# Replacements in a Nanobody Modelled Against a JAB Domain-Containing Protein

Target, a JAB domain-containing protein: MIEAGVVIDTDGKPIHWHLPPGRSGGSLPDSRELWTIIWENRDRISGFAHTHPWNGDAWPSGTDITTFEAIEAALGRELSWWVVTLDQVALIRRDHDTHGPPYQWGVHKLRANEPEPAWVDRLRELSRGSTP

Starting nanobody, numbered sequentially along the chain: QVQLQESGGGLVQPGGSLRLSCAASGSTDNIFAMGWYRQDPGKGRELVALIFYNGRTYYAGSVKGRFTISRDNAKNTVYLEMSSLKPEDTAVYYCNAFKAGSGFHLAAFWGQGTQVTVSS

Modelled complex:
């Protein structure tokens, strides 16, 4: 099982599937090419999704959160971030429900009655690939 | 683990020029972009210019045609040549670097900032 990612445009369509060399179950390798692509397409991106390639809780890691913060600061805008496990999907965005400084991050796990985005099945399939 | 040192700020008359420098040191492998952001008093930090590892550059619309970013790869140093300076360019200018991490992960590094003041 490997981590995989997808860059998603403002229409909800995939524009780049990320499967870098040297893949591992715990993290994606070298992100240089990915972030160059994100920057070059910054005006038409809504977000990015990546897998945690195991069954279980679709929560962002601490390193995920640090990356979300750095990218949003670099682009000067908020994005939708998705974490996908083998059996769960979560959407992570800035939470604006409080009066005062914004709540940092809200996590919404998709419920059984909510449709998964169309790219989820393909993303999970890529994550099931194996190292030769 | 990346240290960024800015220099070249100061006070200048409208229409004047300045050159900012930013030297990177430490663990500089996998830096894929370096550049400049600025922060006006009481406002958020705004992108000014970036230069990518492949030589591509980006400029904010407000500075395009007046500012030029360049990189000396041998020195791990980026420069911002600023000309035709206006009072609205007054800000603290921060050098930054983006270093690729594992997977999609990214680290951003920031200098301490250098003041640019454009006034008569």
């Amino acid at each position: 099982m490997i981590e995989a990612g997808v860059v998603i445009d403002t229409d909800g369509k995939p524009i780049h599937w990320h499967l870098p060399p040297g893949r591992s179950g715990g993290s994606l390798p070298d992100s240089r090419e990915l972030w160059t692509i994100i920057w070059e397409n910054r005006d038409r991106i809504s977000g990015f999704a990546h897998t945690h390639p195991w069954n279980g809780d679709a929560w962002p890691s601490g390193t995920d959160i640090t990356t979300f913060e750095a990218i949003e600061a670099a682009l000067g805008r908020e994005l939708s971030w998705w974490v996908v496990t083998l059996d769960q999907v979560a959407l992570i965005r800035r939470d604006h429900d409080t009066h005062g400084p914004p709540y940092q991050w809200g996590v919404h796990k998709l419920r059984a009655n909510e449709p998964e985005p169309a790219w989820v099945d393909r993303l999970r399939e890529l994550s099931r690939g194996s190292t030769p | 683990q990346v240290q960024l040192q800015e220099s070249g700020g100061g006070l200048v008359q409208p229409g004047g020029s300045l050159r900012l420098s930013c030297a990177a040191s430490g663990s500089t492998d996998n830096i894929f972009a370096m550049g400049w952001y600025r922060q006006d008093p009481g406002k958020g930090r705004e992108l000014v210019a970036l230069i990518f590892y492949n030589g591509r550059t980006y400029y904010a619309g407000s500075v395009k045609g007046r500012f030029t970013i360049s990189r000396d790869n041998a020195k791990n140093t980026v420069y911002l040549e600023m000309s035709s300076l206006k009072p609205e360019d007054t800000a603290v200018y921060y050098c930054n670097a983006f270093k690729a991490g594992s997977g999609f992960h990214l680290a951003a590094f920031w200098g301490q900032g250098t003041q640019v003041t454009v006034s008569s």

All structures and outcomes here were computed predictions, and none was confirmed by experiment.

## 1. Alanine 107 to glutamate

The nanobody's Ala107, in CDR3, had no steady contact with the target. Measured against the incumbent, the best design so far, the predicted result was a draw. Glutamate found no partner either, which probably explained the indifference. The starting design stayed, since only improvements were carried forward.

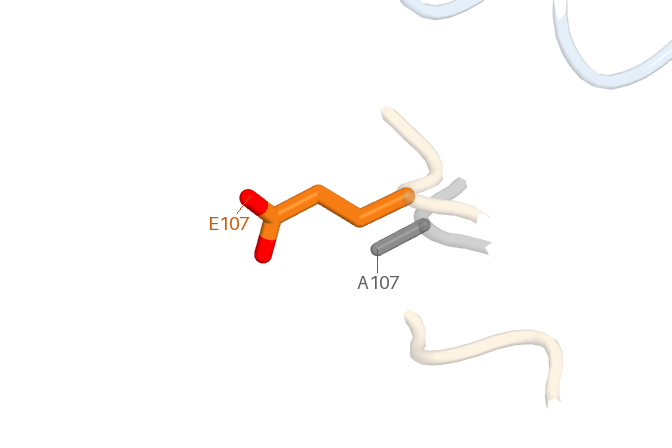
Alanine 107 to glutamate, with the old side chain gray, the new one orange, and no target residue (blue in other close-ups) near enough to draw. Each close-up shows one of several predicted models, with close polar atoms joined by dashes; the text goes by what most predictions agree on, which may be fewer bonds.

## 2. Tyrosine 53 to tryptophan

Tyr53, in CDR2, lay against target Arg32. With tryptophan, predicted affinity held steady. The larger ring kept that contact, so either aromatic seemed to suit the arginine. Elsewhere, Gly103 gained a backbone hydrogen bond to target His18, and framework Leu47 left target Trp39.

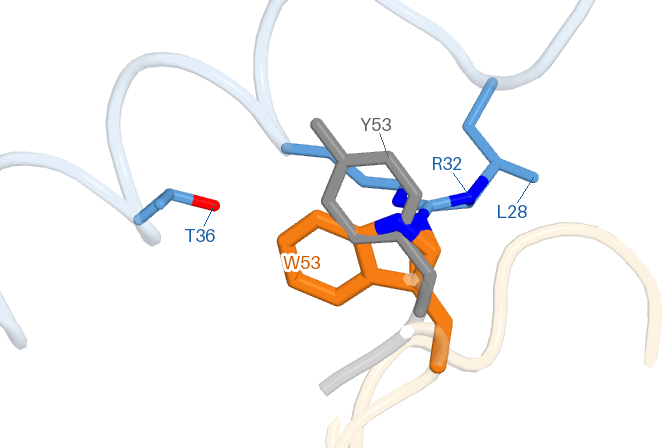
Tyrosine 53 to tryptophan, with target Leu28, Arg32 and Thr36.

## 3. Histidine 105 to lysine

His105, in CDR3, touched target Thr63 and hydrogen-bonded to target Asp64 and, through its backbone, target Ser31. Under this replacement, modelled binding was far worse, and no reliable pose emerged. A flexible lysine perhaps could not reproduce the ring's packing and bonding geometry, despite the nearby acid.

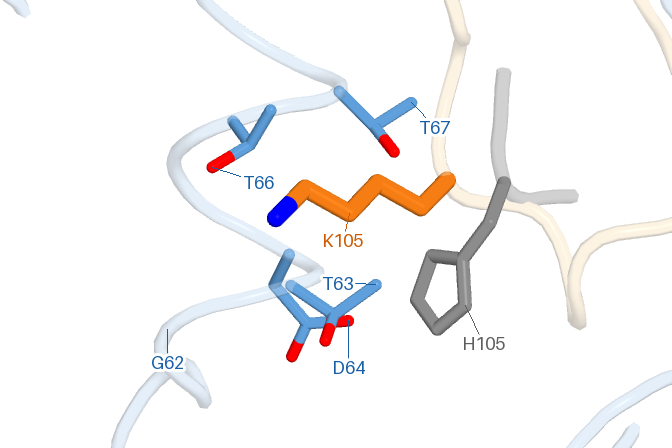
Histidine 105 to lysine, overlaid on the earlier pose, with target Thr63, Asp64 and Thr67.

## 4. Tyrosine 53 to tryptophan and alanine 107 to glutamate

This step combined replacements at Tyr53, which touched target Arg32, and Ala107, which had no steady partner. Predicted binding stayed level with the incumbent. Trp53 retained the arginine contact and Glu107 remained unengaged, much as each had alone.

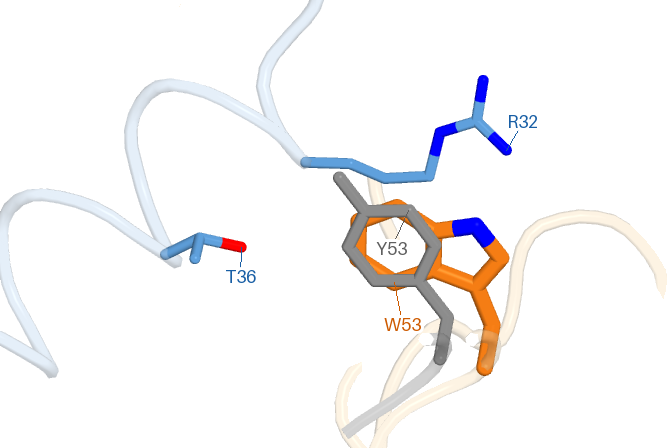
Tyrosine 53 to tryptophan, with target Arg32 and Thr36.

## 5. Leucine 106 to proline

Leu106, in CDR3, nestled against target Trp35, Ala70 and Ile71, and its backbone hydrogen-bonded to target Thr67. The predicted outcome was a loss. Of those partners proline kept only Trp35, and the pose shifted, pulling the nanobody's Tyr37 and Phe98 off target Ala74. Proline's shorter reach and missing amide hydrogen probably both mattered.

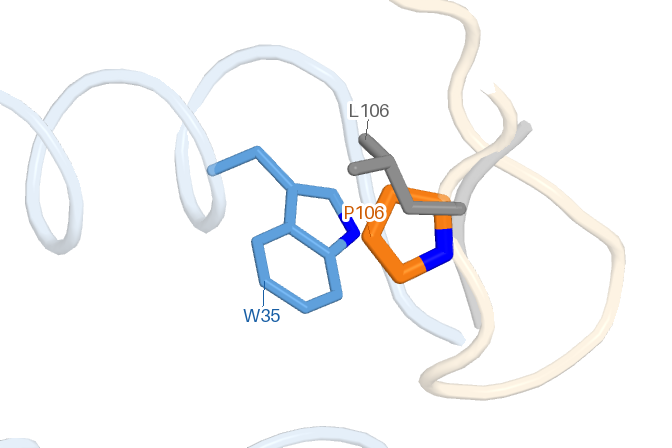
Leucine 106 to proline, with the old binder overlaid on the new pose beside target Trp35.

## 6. Arginine 56 to glutamine and tyrosine 58 to serine

In CDR2, Arg56 formed a salt bridge with target Glu40, while Tyr58 rested on target Trp39 and Arg42. The double variant's computed affinity was about the same. Gln56 only grazed Glu40, and Ser58 kept just Trp39. The salt bridge therefore appeared dispensable, as exposed ion pairs often are.

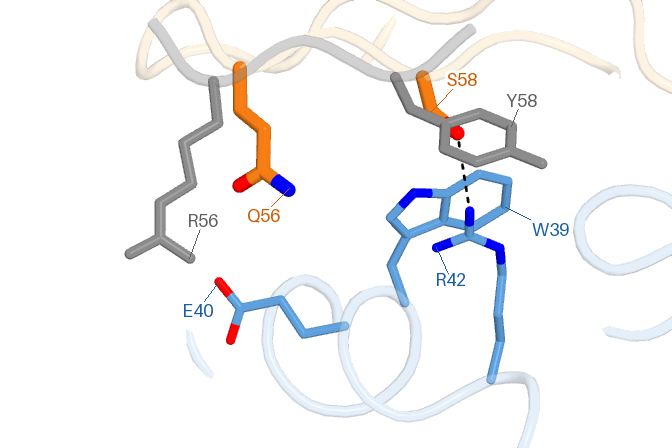
Arginine 56 to glutamine and tyrosine 58 to serine, with target Trp39, Glu40 and Arg42.

## 7. Phenylalanine 104 to arginine

Phe104, in CDR3, sat among target Trp35, Phe48, His50 and Thr67, with a backbone hydrogen bond to Trp35. With arginine, binding was predicted to be far worse. The variant could not be placed with confidence, plausibly because this largely aromatic pocket poorly accommodated a charge.

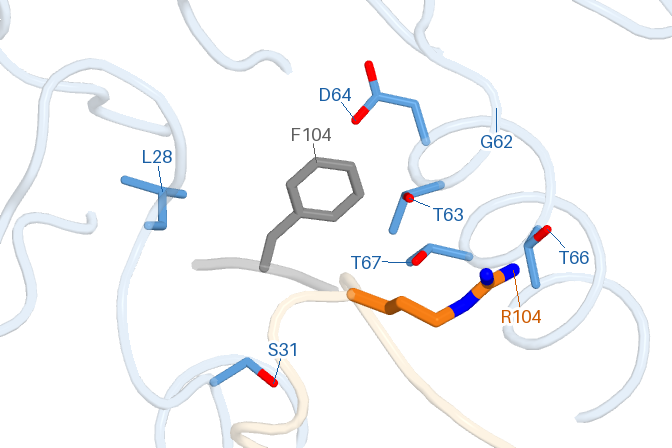
Phenylalanine 104 to arginine, overlaid on the earlier pose, with target Ser31, Asp64 and Thr67.

## 8. Phenylalanine 52 to aspartate

Phe52, in CDR2, covered target Thr36 and Trp39. Aspartate left modelled binding on a par with the incumbent. It scarcely reached Trp39, and the nanobody's Phe104 and Leu106 lost interactions with target Trp35. The contacts did not explain this tolerance, but the ring was evidently not essential.

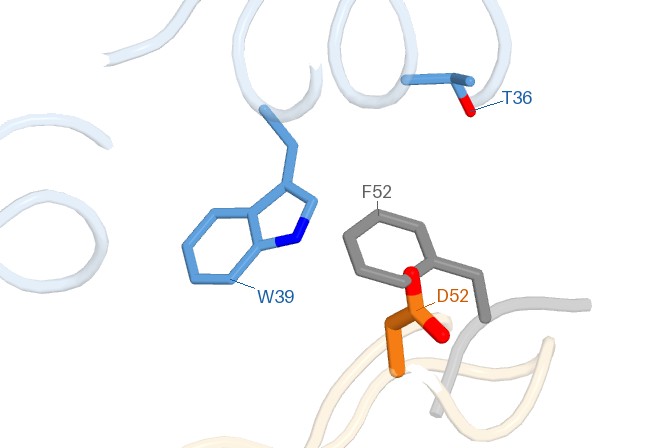
Phenylalanine 52 to aspartate, with target Thr36 and Trp39.

## 9. Glycine 103 to isoleucine

Gly103, in CDR3, shared a backbone-to-backbone hydrogen bond with target Ser31. The predicted result of isoleucine was a heavy loss, with no dependable pose. A branched side chain may have crowded the target or prevented a backbone conformation available to glycine.

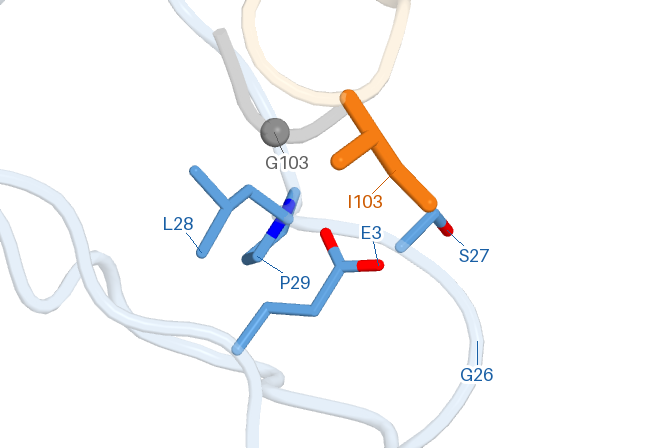
Glycine 103 to isoleucine, overlaid on the earlier pose, with target Glu3, Ser27, Leu28 and Pro29.

## 10. Glycine 101 to alanine

The backbone of Gly101, also in CDR3, hydrogen-bonded to target Ser31. For the alanine variant, predicted affinity declined. The bond disappeared, leaving only a glancing contact and suggesting that even a methyl group disturbed the loop's fit.

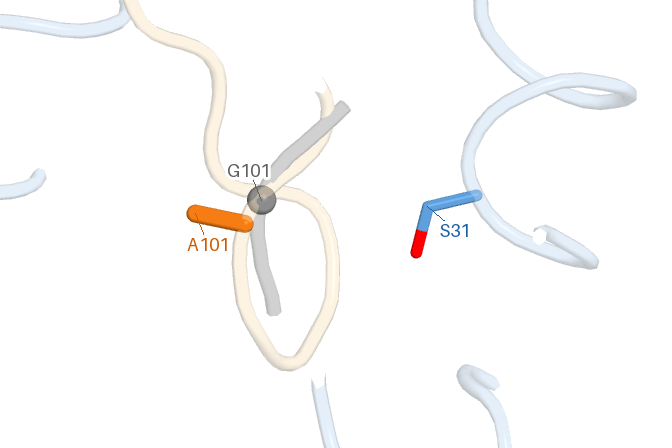
Glycine 101 to alanine, with target Ser31.

## 11. Asparagine 30 to glutamate

Asn30, in CDR1, only brushed target Arg32. Under glutamate, computed binding was worse. No salt bridge formed. The backbone of Gly101 switched from target Ser31 to target Asp30, Phe104 lost its hydrogen bond to target Trp35, and Tyr37 its packing against target Ala74. The cost therefore seemed indirect.

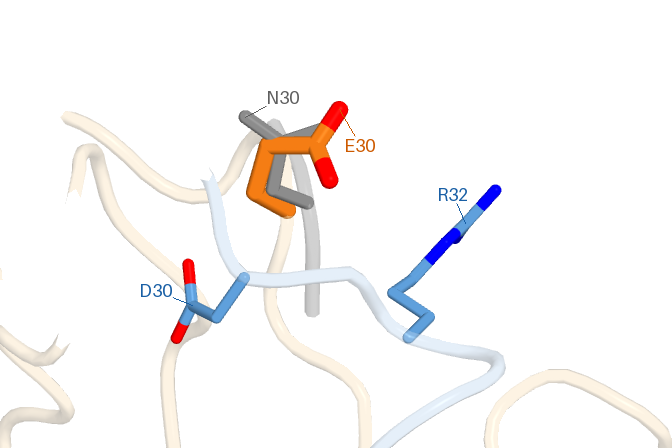
Asparagine 30 to glutamate, with target Asp30 and Arg32.

## 12. Phenylalanine 52 to leucine

This step returned to Phe52, which lay over target Thr36 and Trp39. Predicted binding improved, and the leucine variant became the incumbent. Leu52 kept the Trp39 contact, although Phe104 and His105 lost backbone hydrogen bonds to the target. The contacts offered no clear explanation; a smaller, still nonpolar side chain perhaps fitted this helix better than phenylalanine or aspartate.

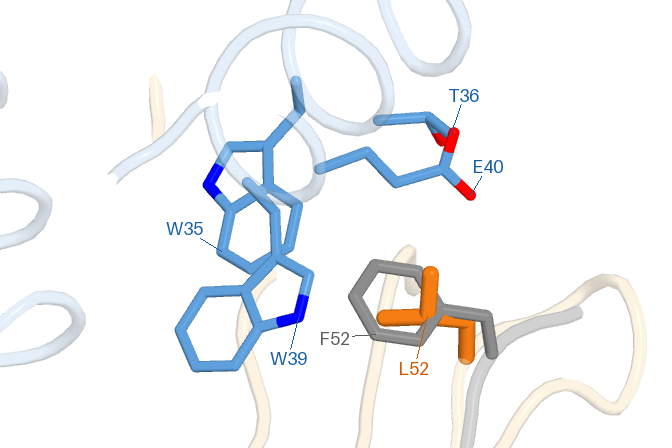
Phenylalanine 52 to leucine, with target Trp35, Thr36, Trp39 and Glu40.

## 13. Asparagine 54 to arginine and serine 102 to aspartate

Asn54 in CDR2 skimmed target Thr36, and Ser102 in CDR3 skimmed target Ser27 and Leu28. Against the new incumbent, the predicted outcome was a draw. Arg54 made no steady contact and Asp102 remained marginal, so neither charge apparently found a partner. Elsewhere, Ile31 gained a backbone hydrogen bond to target Arg32, and Phe104 reached target Pro20.

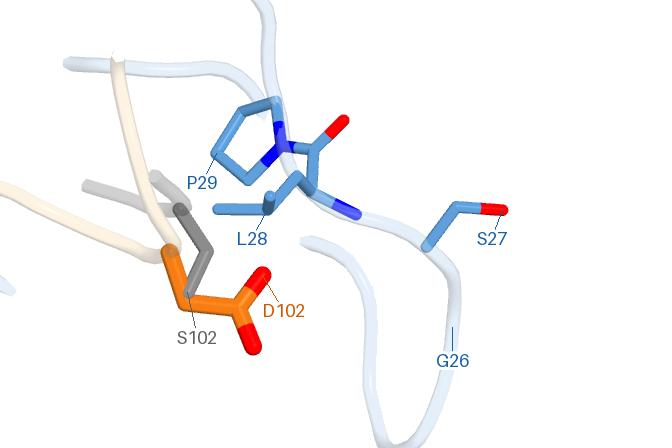
Serine 102 to aspartate, with target Gly26, Ser27, Leu28 and Pro29.

## 14. Serine 102 to isoleucine

Ser102, lightly touching target Ser27 and Leu28, was next replaced alone. Modelled affinity held steady. Isoleucine made no lasting contact, so its nonpolar surface presumably went unused.

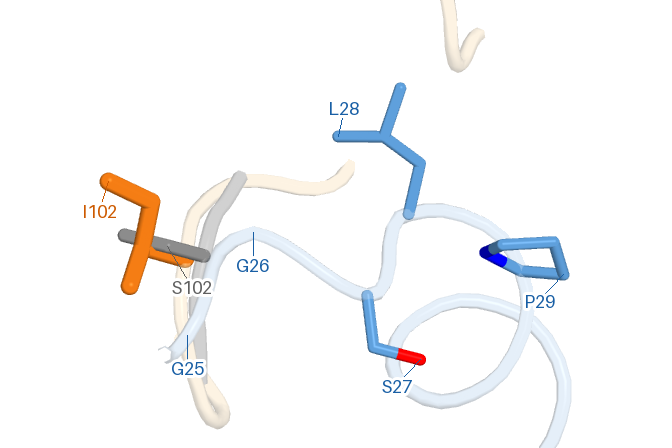
Serine 102 to isoleucine, with target Gly26, Ser27, Leu28 and Pro29.

## 15. Isoleucine 31 to serine and leucine 106 to asparagine

Ile31 in CDR1 grazed target Arg32, whereas Leu106 lay against target Trp35 and Ile71 and bonded through its backbone to target Thr67. With both replacements, predicted binding was far worse, and no credible pose was found. Putting a polar amide on that nonpolar patch was a plausible cause, though Ser31 in the nanobody could also have contributed.

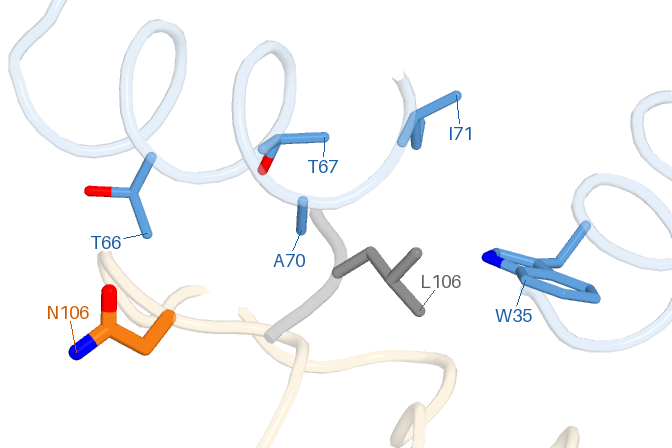
Leucine 106 to asparagine, overlaid on the earlier pose, with target Trp35, Thr67, Ala70 and Ile71.

## 16. Alanine 100 to glycine and phenylalanine 104 to tyrosine

Ala100 in CDR3 brushed target Ser31 and Arg32. In this incumbent, Phe104 had neighbours including target Leu34, Phe48 and His50. Computed binding stayed about level. Gly100 remained peripheral, while Tyr104 met target Phe48, His50 and Thr67 and hydrogen-bonded to target Asp64 and Trp35. Keeping an aromatic ring probably preserved the fit that arginine had lost.

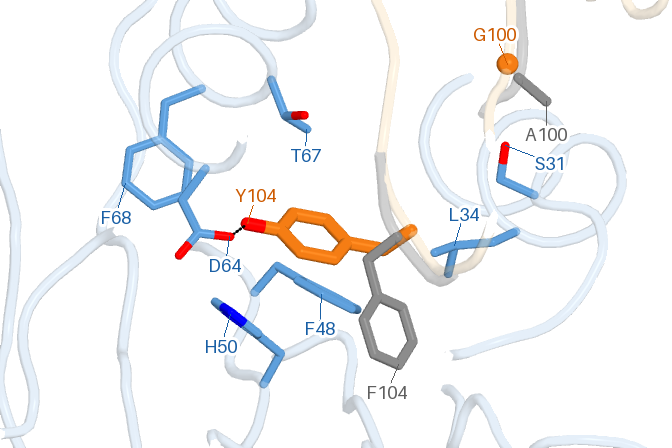
Alanine 100 to glycine and phenylalanine 104 to tyrosine, with target Ser31, Phe48, His50, Asp64 and Thr67.

## 17. Serine 102 to threonine

Ser102 still sat at the fringe of target Ser27 and Leu28. The predicted result of threonine was a draw. It had no steady partner and, like aspartate and isoleucine, suggested that this side chain contributed little.

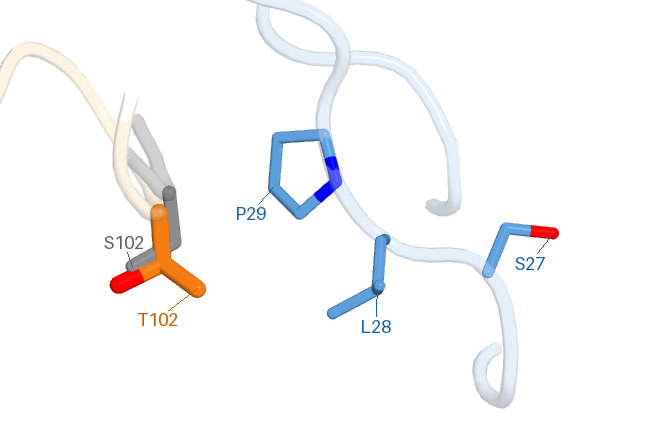
Serine 102 to threonine, with target Ser27, Leu28 and Pro29.

## 18. Phenylalanine 32 to histidine and alanine 107 to glutamate

Phe32 in CDR1 rested on target Trp35, and Ala107 just reached target Ala70. For this pair, predicted affinity improved, and both replacements were kept. His32 touched target Arg32, Trp35 and Thr36, while Glu107 met target Thr66. Leu106 regained target Ala70, although Leu52 left target Trp39. Broader contact with both helices may have helped. Glu107 had been neutral earlier, but in another background, so neither replacement could take sole credit.

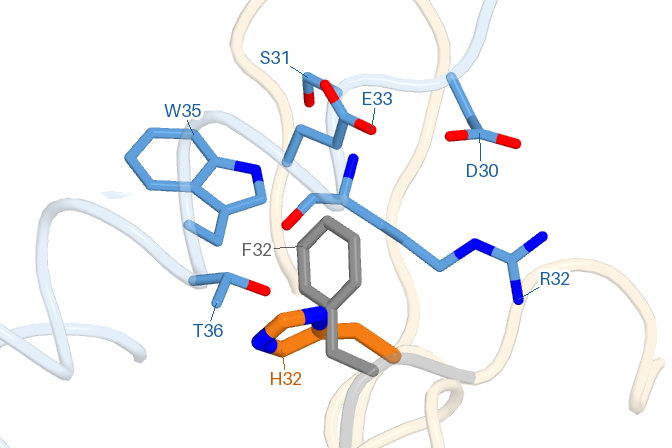
Phenylalanine 32 to histidine, with target Ser31, Arg32, Trp35 and Thr36.

## What the predictions favored

The best design carried His32, Leu52 and Glu107. It had a confidently modelled interface and was predicted to bind far better than the start.

Final nanobody: QVQLQESGGGLVQPGGSLRLSCAASGSTDNIHAMGWYRQDPGKGRELVALILYNGRTYYAGSVKGRFTISRDNAKNTVYLEMSSLKPEDTAVYYCNAFKAGSGFHLEAFWGQGTQVTVSS

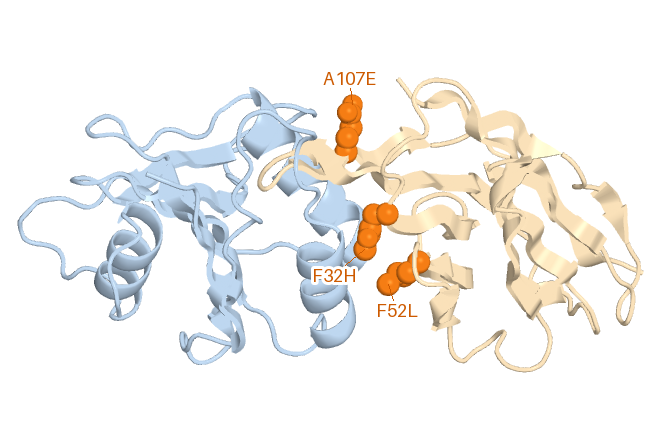
The final complex, with the target pale blue, the nanobody pale orange and the replaced side chains as orange spheres.

The predictions favored an interface carried by CDR3: an aromatic at 104 against target Trp35, Phe48 and His50, histidine at 105 beside target Thr63, and leucine at 106 on target Trp35, Ala70 and Ile71. Glycines at 101 and 103 were best retained. Around this core, leucine was preferred at 52, and His32 with Glu107 as a pair. Framework Tyr37, Leu47 and Leu50 also covered target Ala74 and Trp39, but went untested.

Position 102 was permissive, 53 accepted either aromatic tried, and the salt bridge at 56 appeared optional. The replacements to avoid were arginine at 104, lysine at 105, proline and probably asparagine at 106, added bulk at either glycine, and glutamate at 30.